User: The target is a putative Se/S carrier protein-like domain-containing protein from Oscillospiraceae.

Target sequence: MNDAYLMISFENTHSAIQTERLLEPHFKVATMPTLRTVTQSCGISLRLAAEDYELARKMVAESGLSPEMYAIYLVDSNKNVLELSK

Starting nanobody: QVQLQESGGGLVQPGGSLRLSCAASGLILSIRGIGWFRQAPGKEREFVAMIILVIDTTDYADSVKGRFTISRDNGKNTVYLQMDSLKPEDTAVYYCAAIKRFTNSPRDDEYYDSWGQGTQVTVSS

Reply: Every structure and outcome here is a computed prediction, with no lab measurement behind it.

User: Numbering sequentially along each chain, the first change to the binder is Ile52Val. Ile52, in CDR2, rests against target Leu82. What happens?

Reply: It is predicted to be neutral, so the starting design remains the running best. Val52 only grazes target Leu74 and Leu82, suggesting that isoleucine's extra carbon contributes little.

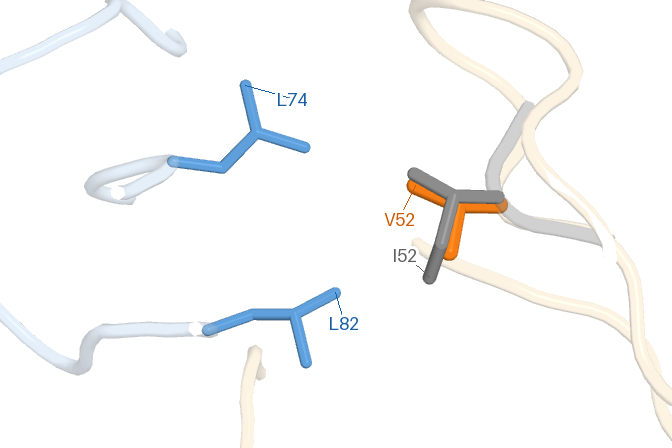
Ile52Val is shown with the old side chain gray, the new one orange, and target Leu74 and Leu82 blue. The close-ups each come from a single predicted structure, whose polar contacts are dashed; the text follows the consensus of the predictions, so the two can differ.

User: What about Ile28Thr, at a CDR1 position with no lasting target contact?

Reply: This is also predicted to be neutral and is not kept. Thr28 makes no consistent contact either, which probably explains the tolerance.

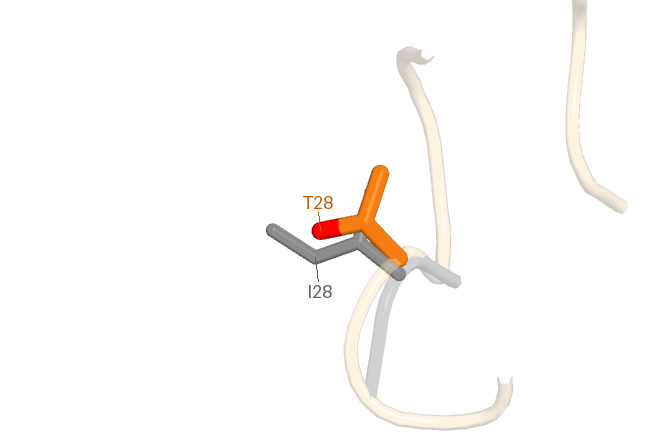
Ile28Thr is shown with no target residue close enough to draw.

User: Arg32, in CDR1, forms a salt bridge with target Asp3. How does Arg32His fare?

Reply: It is predicted to be strongly deleterious, leaving no reliable binding pose. Histidine is shorter and mostly uncharged, so it probably cannot maintain the bridge.

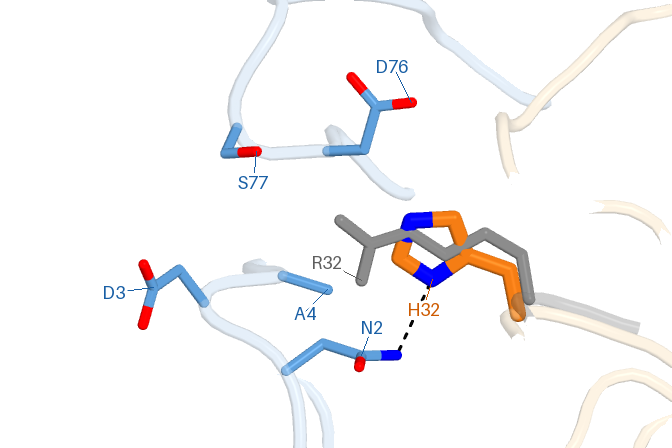
Arg32His is shown near target Asp3, Asp76 and Ser77.

User: In CDR3, Phe102 contacts target Ala4, Leu74 to Asp76, and Asn80 to Leu82, while Thr103 shares a backbone hydrogen bond with target Val81. What about Phe102Trp with Thr103Ile?

Reply: The pair is predicted to be strongly deleterious, and the binder's placement becomes uncertain. Tryptophan may be too bulky here, but this candidate cannot separate the changes.

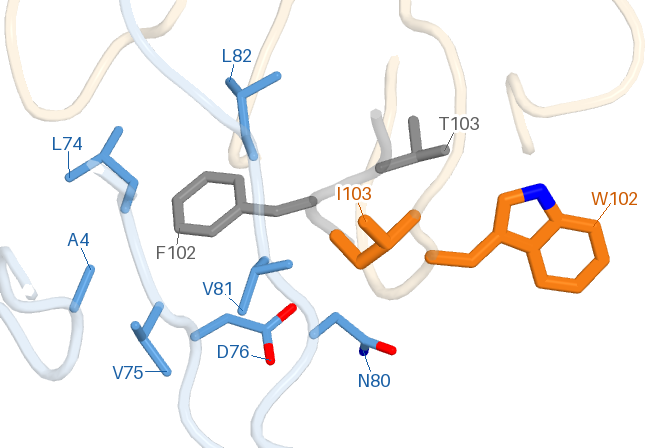
Phe102Trp and Thr103Ile are overlaid on the earlier pose, near target Leu74, Asp76, Val81 and Leu82.

User: How about Arg32Ser with Thr57Arg? Arg32 bridges to target Asp3, and Thr57, in CDR2, brushes target Leu84.

Reply: Together they are predicted to be strongly deleterious. No dependable pose emerges. Losing the salt bridge may suffice, so Arg57's own effect is unknown.

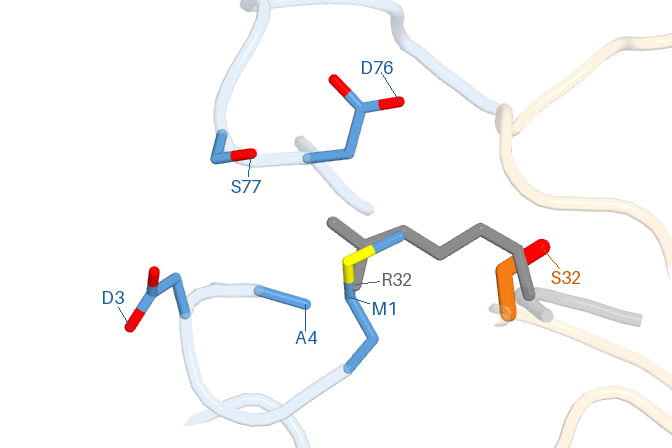
Arg32Ser is shown near target Met1, Asp3 and Ser77.

User: Ile55, in CDR2, nestles against target Ala50, Tyr53, Leu74 and Leu84. What if Ile55Val accompanies Thr103Val, at the backbone link to target Val81?

Reply: The predicted effect is strongly deleterious, with no settled pose. Trimming Ile55 could loosen hydrophobic packing, and Thr103 loses its hydroxyl, but neither change is isolated.

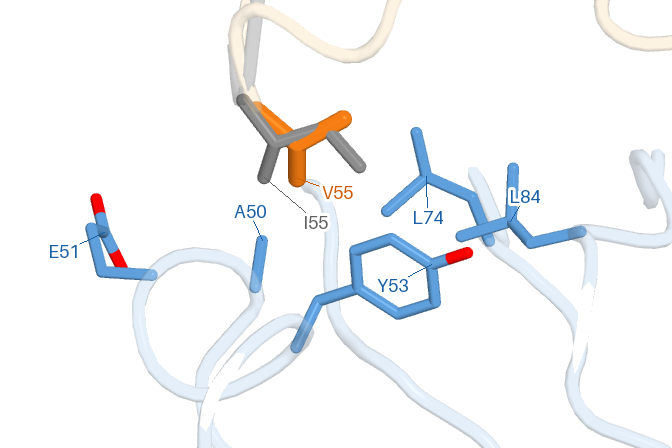
Ile55Val is shown among target Ala50, Tyr53, Leu74 and Leu84.

User: Asn104, in CDR3, hydrogen-bonds to the backbone of target Glu83. What does Asn104Val do?

Reply: This change is predicted to be strongly deleterious, and the binder cannot be placed reliably. Valine's side chain cannot donate a hydrogen bond, which is a likely cause.

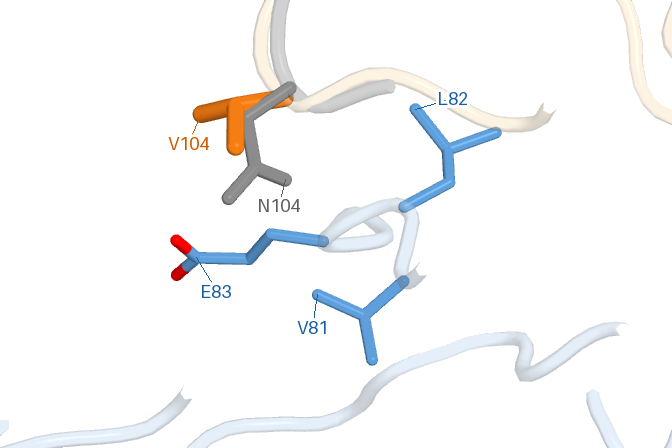
Asn104Val is shown beside target Val81, Leu82 and Glu83.

User: And Arg32Leu with Asn104Thr, at the residues that bond to target Asp3 and Glu83?

Reply: The prediction is again strongly deleterious, without a trustworthy pose. Leucine has no charge and threonine may not reach the target backbone, so either could contribute.

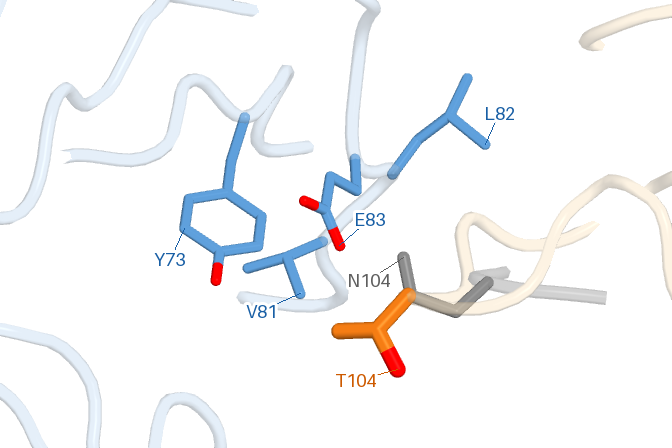
Asn104Thr is shown near target Tyr73, Val81, Leu82 and Glu83.

User: What about Thr103Ile alone, where the binder's backbone pairs with target Val81?

Reply: Even alone, it is predicted to be strongly deleterious, leaving the pose unresolved. A backbone bond does not explain this, though threonine's hydroxyl might help shape the loop. The earlier pair's result therefore cannot be pinned on Phe102Trp.

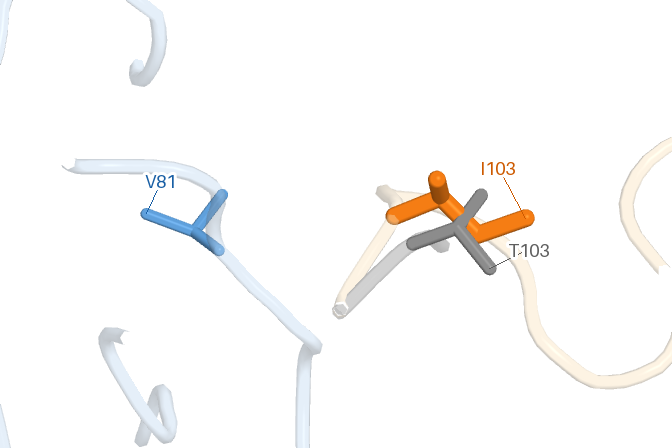
Thr103Ile is shown beside target Val81.

User: The next candidate combines Leu29Ser and Thr57Lys. Leu29, in CDR1, has no consistent target contact, and Thr57 brushes target Leu84. How does it fare?

Reply: The pair is predicted to be beneficial, and this candidate becomes the running best. Ser29 still lacks a stable contact, while Lys57 lies against target Leu84. Binder Phe102 loses its packing with target Asn80, as does binder Pro106 with target Leu82. Lysine's long hydrocarbon stem may supply the gain, but Ser29 could contribute too.

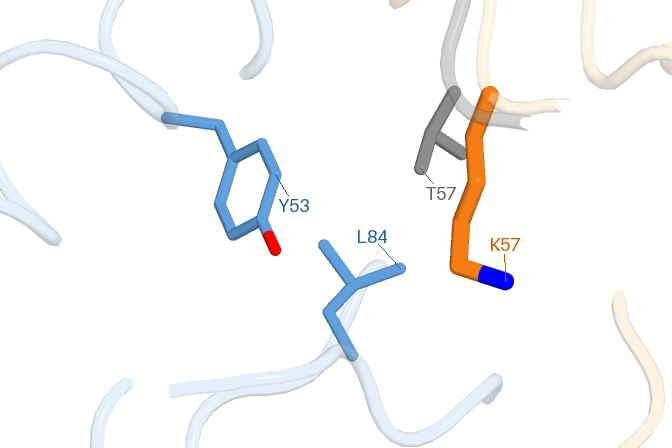
Thr57Lys is shown near target Tyr53 and Leu84.

User: In this running best, CDR2's Val54 contacts target Ala50 and Leu74, and Thr103 skims target Val81 and Leu82. What about Val54Pro with Thr103Ile?

Reply: They are predicted to be strongly deleterious, giving no clear pose. Thr103Ile has a similar effect alone, so this says little about proline.

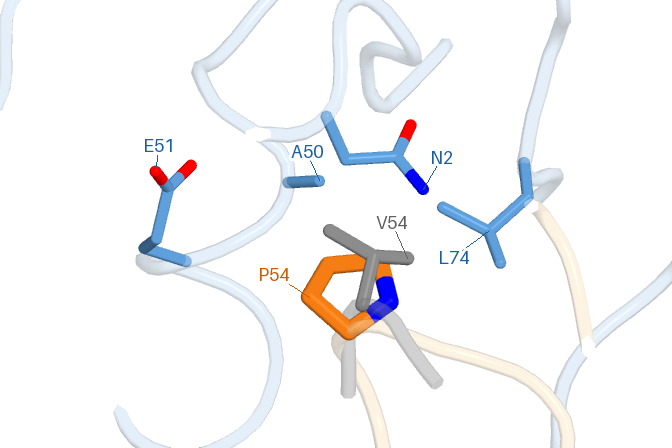
Val54Pro is shown near target Ala50, Glu51 and Leu74.

User: What if Arg32Leu joins Phe102Leu? Arg32 pairs with target Asp3, and Phe102 covers target Ala4 and the strands bearing Leu74 and Leu82.

Reply: This combination is predicted to be deleterious. Leu32 loses the salt bridge and only grazes target Met1 and Asp76. Leu102 keeps the backbone hydrogen bond to target Asp76 and picks up Asn80, but loses Ala4 and Val81. New contacts elsewhere, with target Met1 and Glu51, apparently do not compensate.

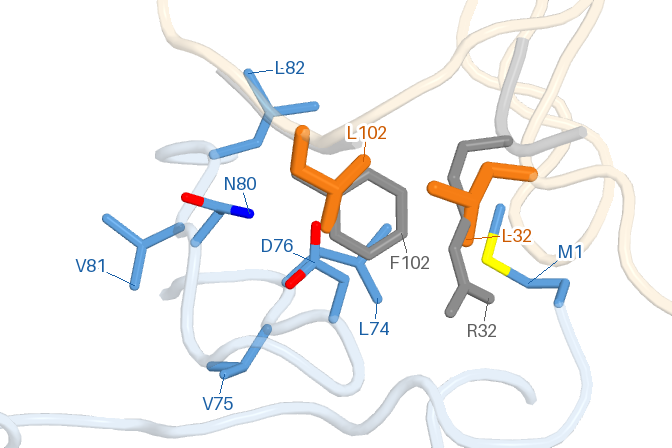
Phe102Leu and Arg32Leu are shown with target Met1, Leu74, Asp76 and Leu82.

User: Lys57 lies against target Leu84. What does Lys57Tyr do?

Reply: It is predicted to be strongly beneficial and joins Ser29 in the new running best. Tyr57 presses against target Tyr53 and Leu84 and hydrogen-bonds to both the backbone and side chain of target Ser85. Its ring and hydroxyl plausibly suit this hydrophobic patch with a polar edge. Among other shifts, binder Asn104 gains a backbone bond with target Val81, while binder Ile55 loses target Leu84.

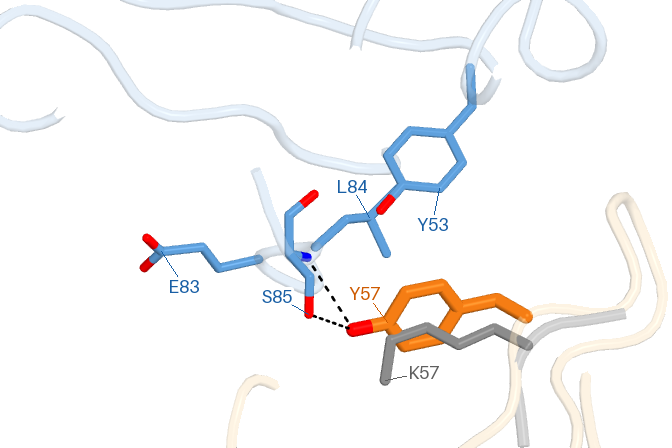
Lys57Tyr is shown with target Tyr53, Leu84 and Ser85.

User: How about Tyr57Arg with Phe102Leu? Tyr57 engages target Tyr53, Leu84 and Ser85, while Phe102 spans the target's strands.

Reply: The predicted outcome is strongly deleterious, with no convincing pose. Removing both aromatic rings probably costs packing, though their shares cannot be separated.

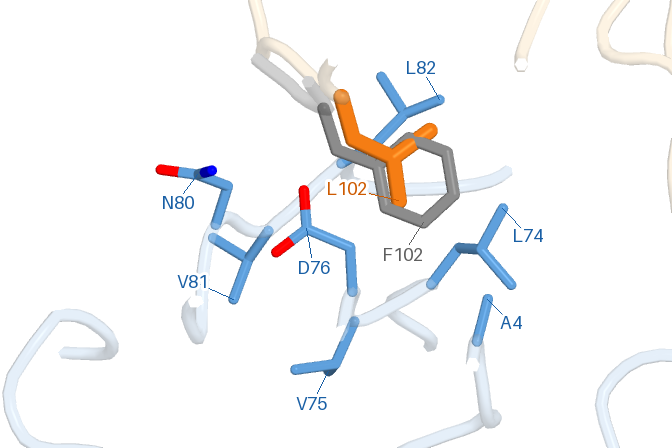
Phe102Leu is shown among target Ala4, Leu74, Asp76, Val81 and Leu82.

User: And Tyr57His alone, at that same patch of target Tyr53, Leu84 and Ser85?

Reply: It too is predicted to be strongly deleterious. His57 retains target Leu84 but loses Tyr53 and the bonds to Ser85. A ring alone seems insufficient without tyrosine's reach and hydroxyl.

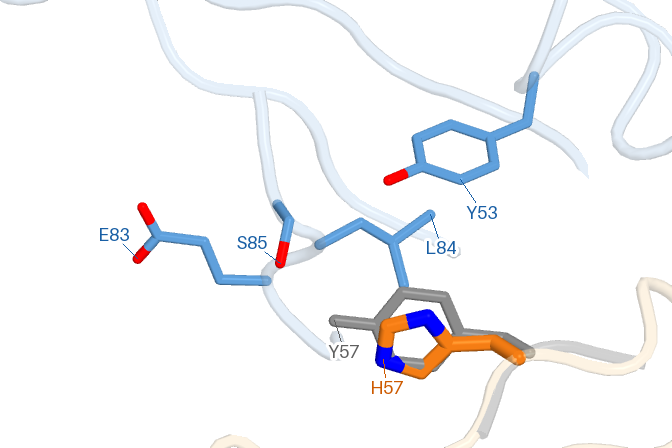
Tyr57His is shown with target Tyr53, Leu84 and Ser85.

User: Arg32 now bonds to target Ser77 as well as Asp3, and Ile55 contacts target Ala50, Tyr53 and Leu74. What about Arg32Lys with Ile55Asn?

Reply: The pair is predicted to be deleterious. Despite its charge, Lys32 loses both bonds and merely skims target Asp76. Asn55 trades hydrophobic packing for a hydrogen bond to target Ala50's backbone. Either loss could account for the result.

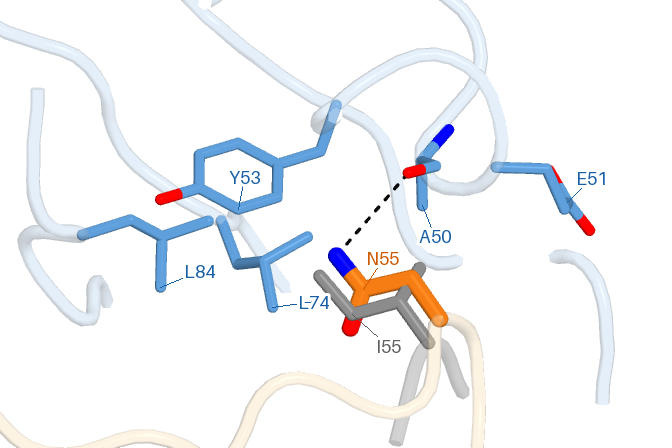
Ile55Asn is shown near target Ala50, Tyr53 and Leu74.

User: What of Arg32Val with Asn104Tyr? Arg32 bonds to target Asp3 and Ser77, and Asn104 to the backbone of target Val81 and Glu83.

Reply: These changes are predicted to be deleterious. Val32 rests on target Met1, while Tyr104 contacts target Thr37 and Val81 and hydrogen-bonds to Thr37's backbone. The new contacts seem not to repay the lost polar bonds, though neither change is isolated.

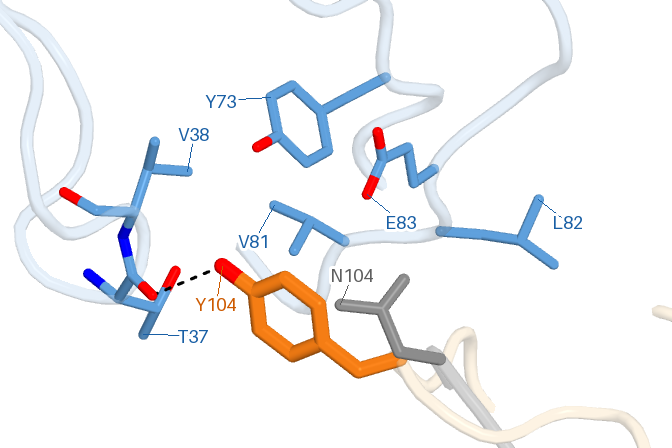
Asn104Tyr is shown near target Thr37, Val81 and Glu83.

User: Which design is best overall?

Reply: It is the one carrying Leu29Ser and Thr57Tyr, which together are predicted to be strongly beneficial relative to the start.

Final sequence: QVQLQESGGGLVQPGGSLRLSCAASGLISSIRGIGWFRQAPGKEREFVAMIILVIDYTDYADSVKGRFTISRDNGKNTVYLQMDSLKPEDTAVYYCAAIKRFTNSPRDDEYYDSWGQGTQVTVSS

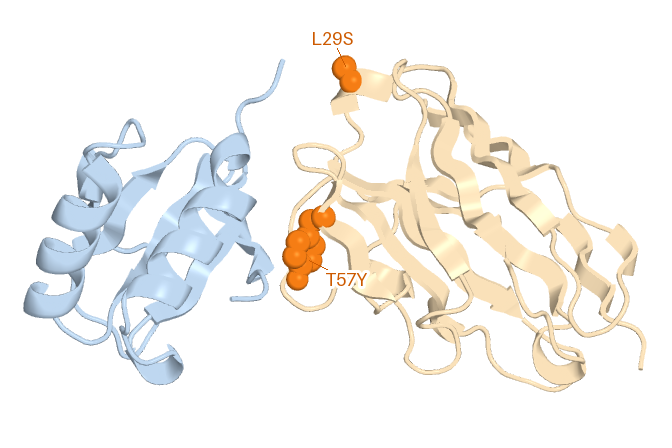
The final complex shows the target in pale blue and the binder in pale orange, with the changed side chains, Ser29 and Tyr57, as orange spheres.

User: What does this target want from a binder?

Reply: The predictions favor tyrosine at binder position 57, reaching target Tyr53, Leu84 and Ser85. They also favor keeping Arg32 for its salt bridge to target Asp3, Asn104 for hydrogen bonds to the target's backbone, and Thr103 beside it. Hydrophobic Val54, Ile55 and Phe102 cover the surface around target Leu74 and look worth keeping, although they are only ever changed in pairs. Positions 28 and 52 tolerate the changes tried.

The clearest things to avoid are histidine at 32 or 57, isoleucine at 103 and valine at 104. More broadly, every candidate that replaces Arg32, Thr103 or Asn104 is predicted to fare worse.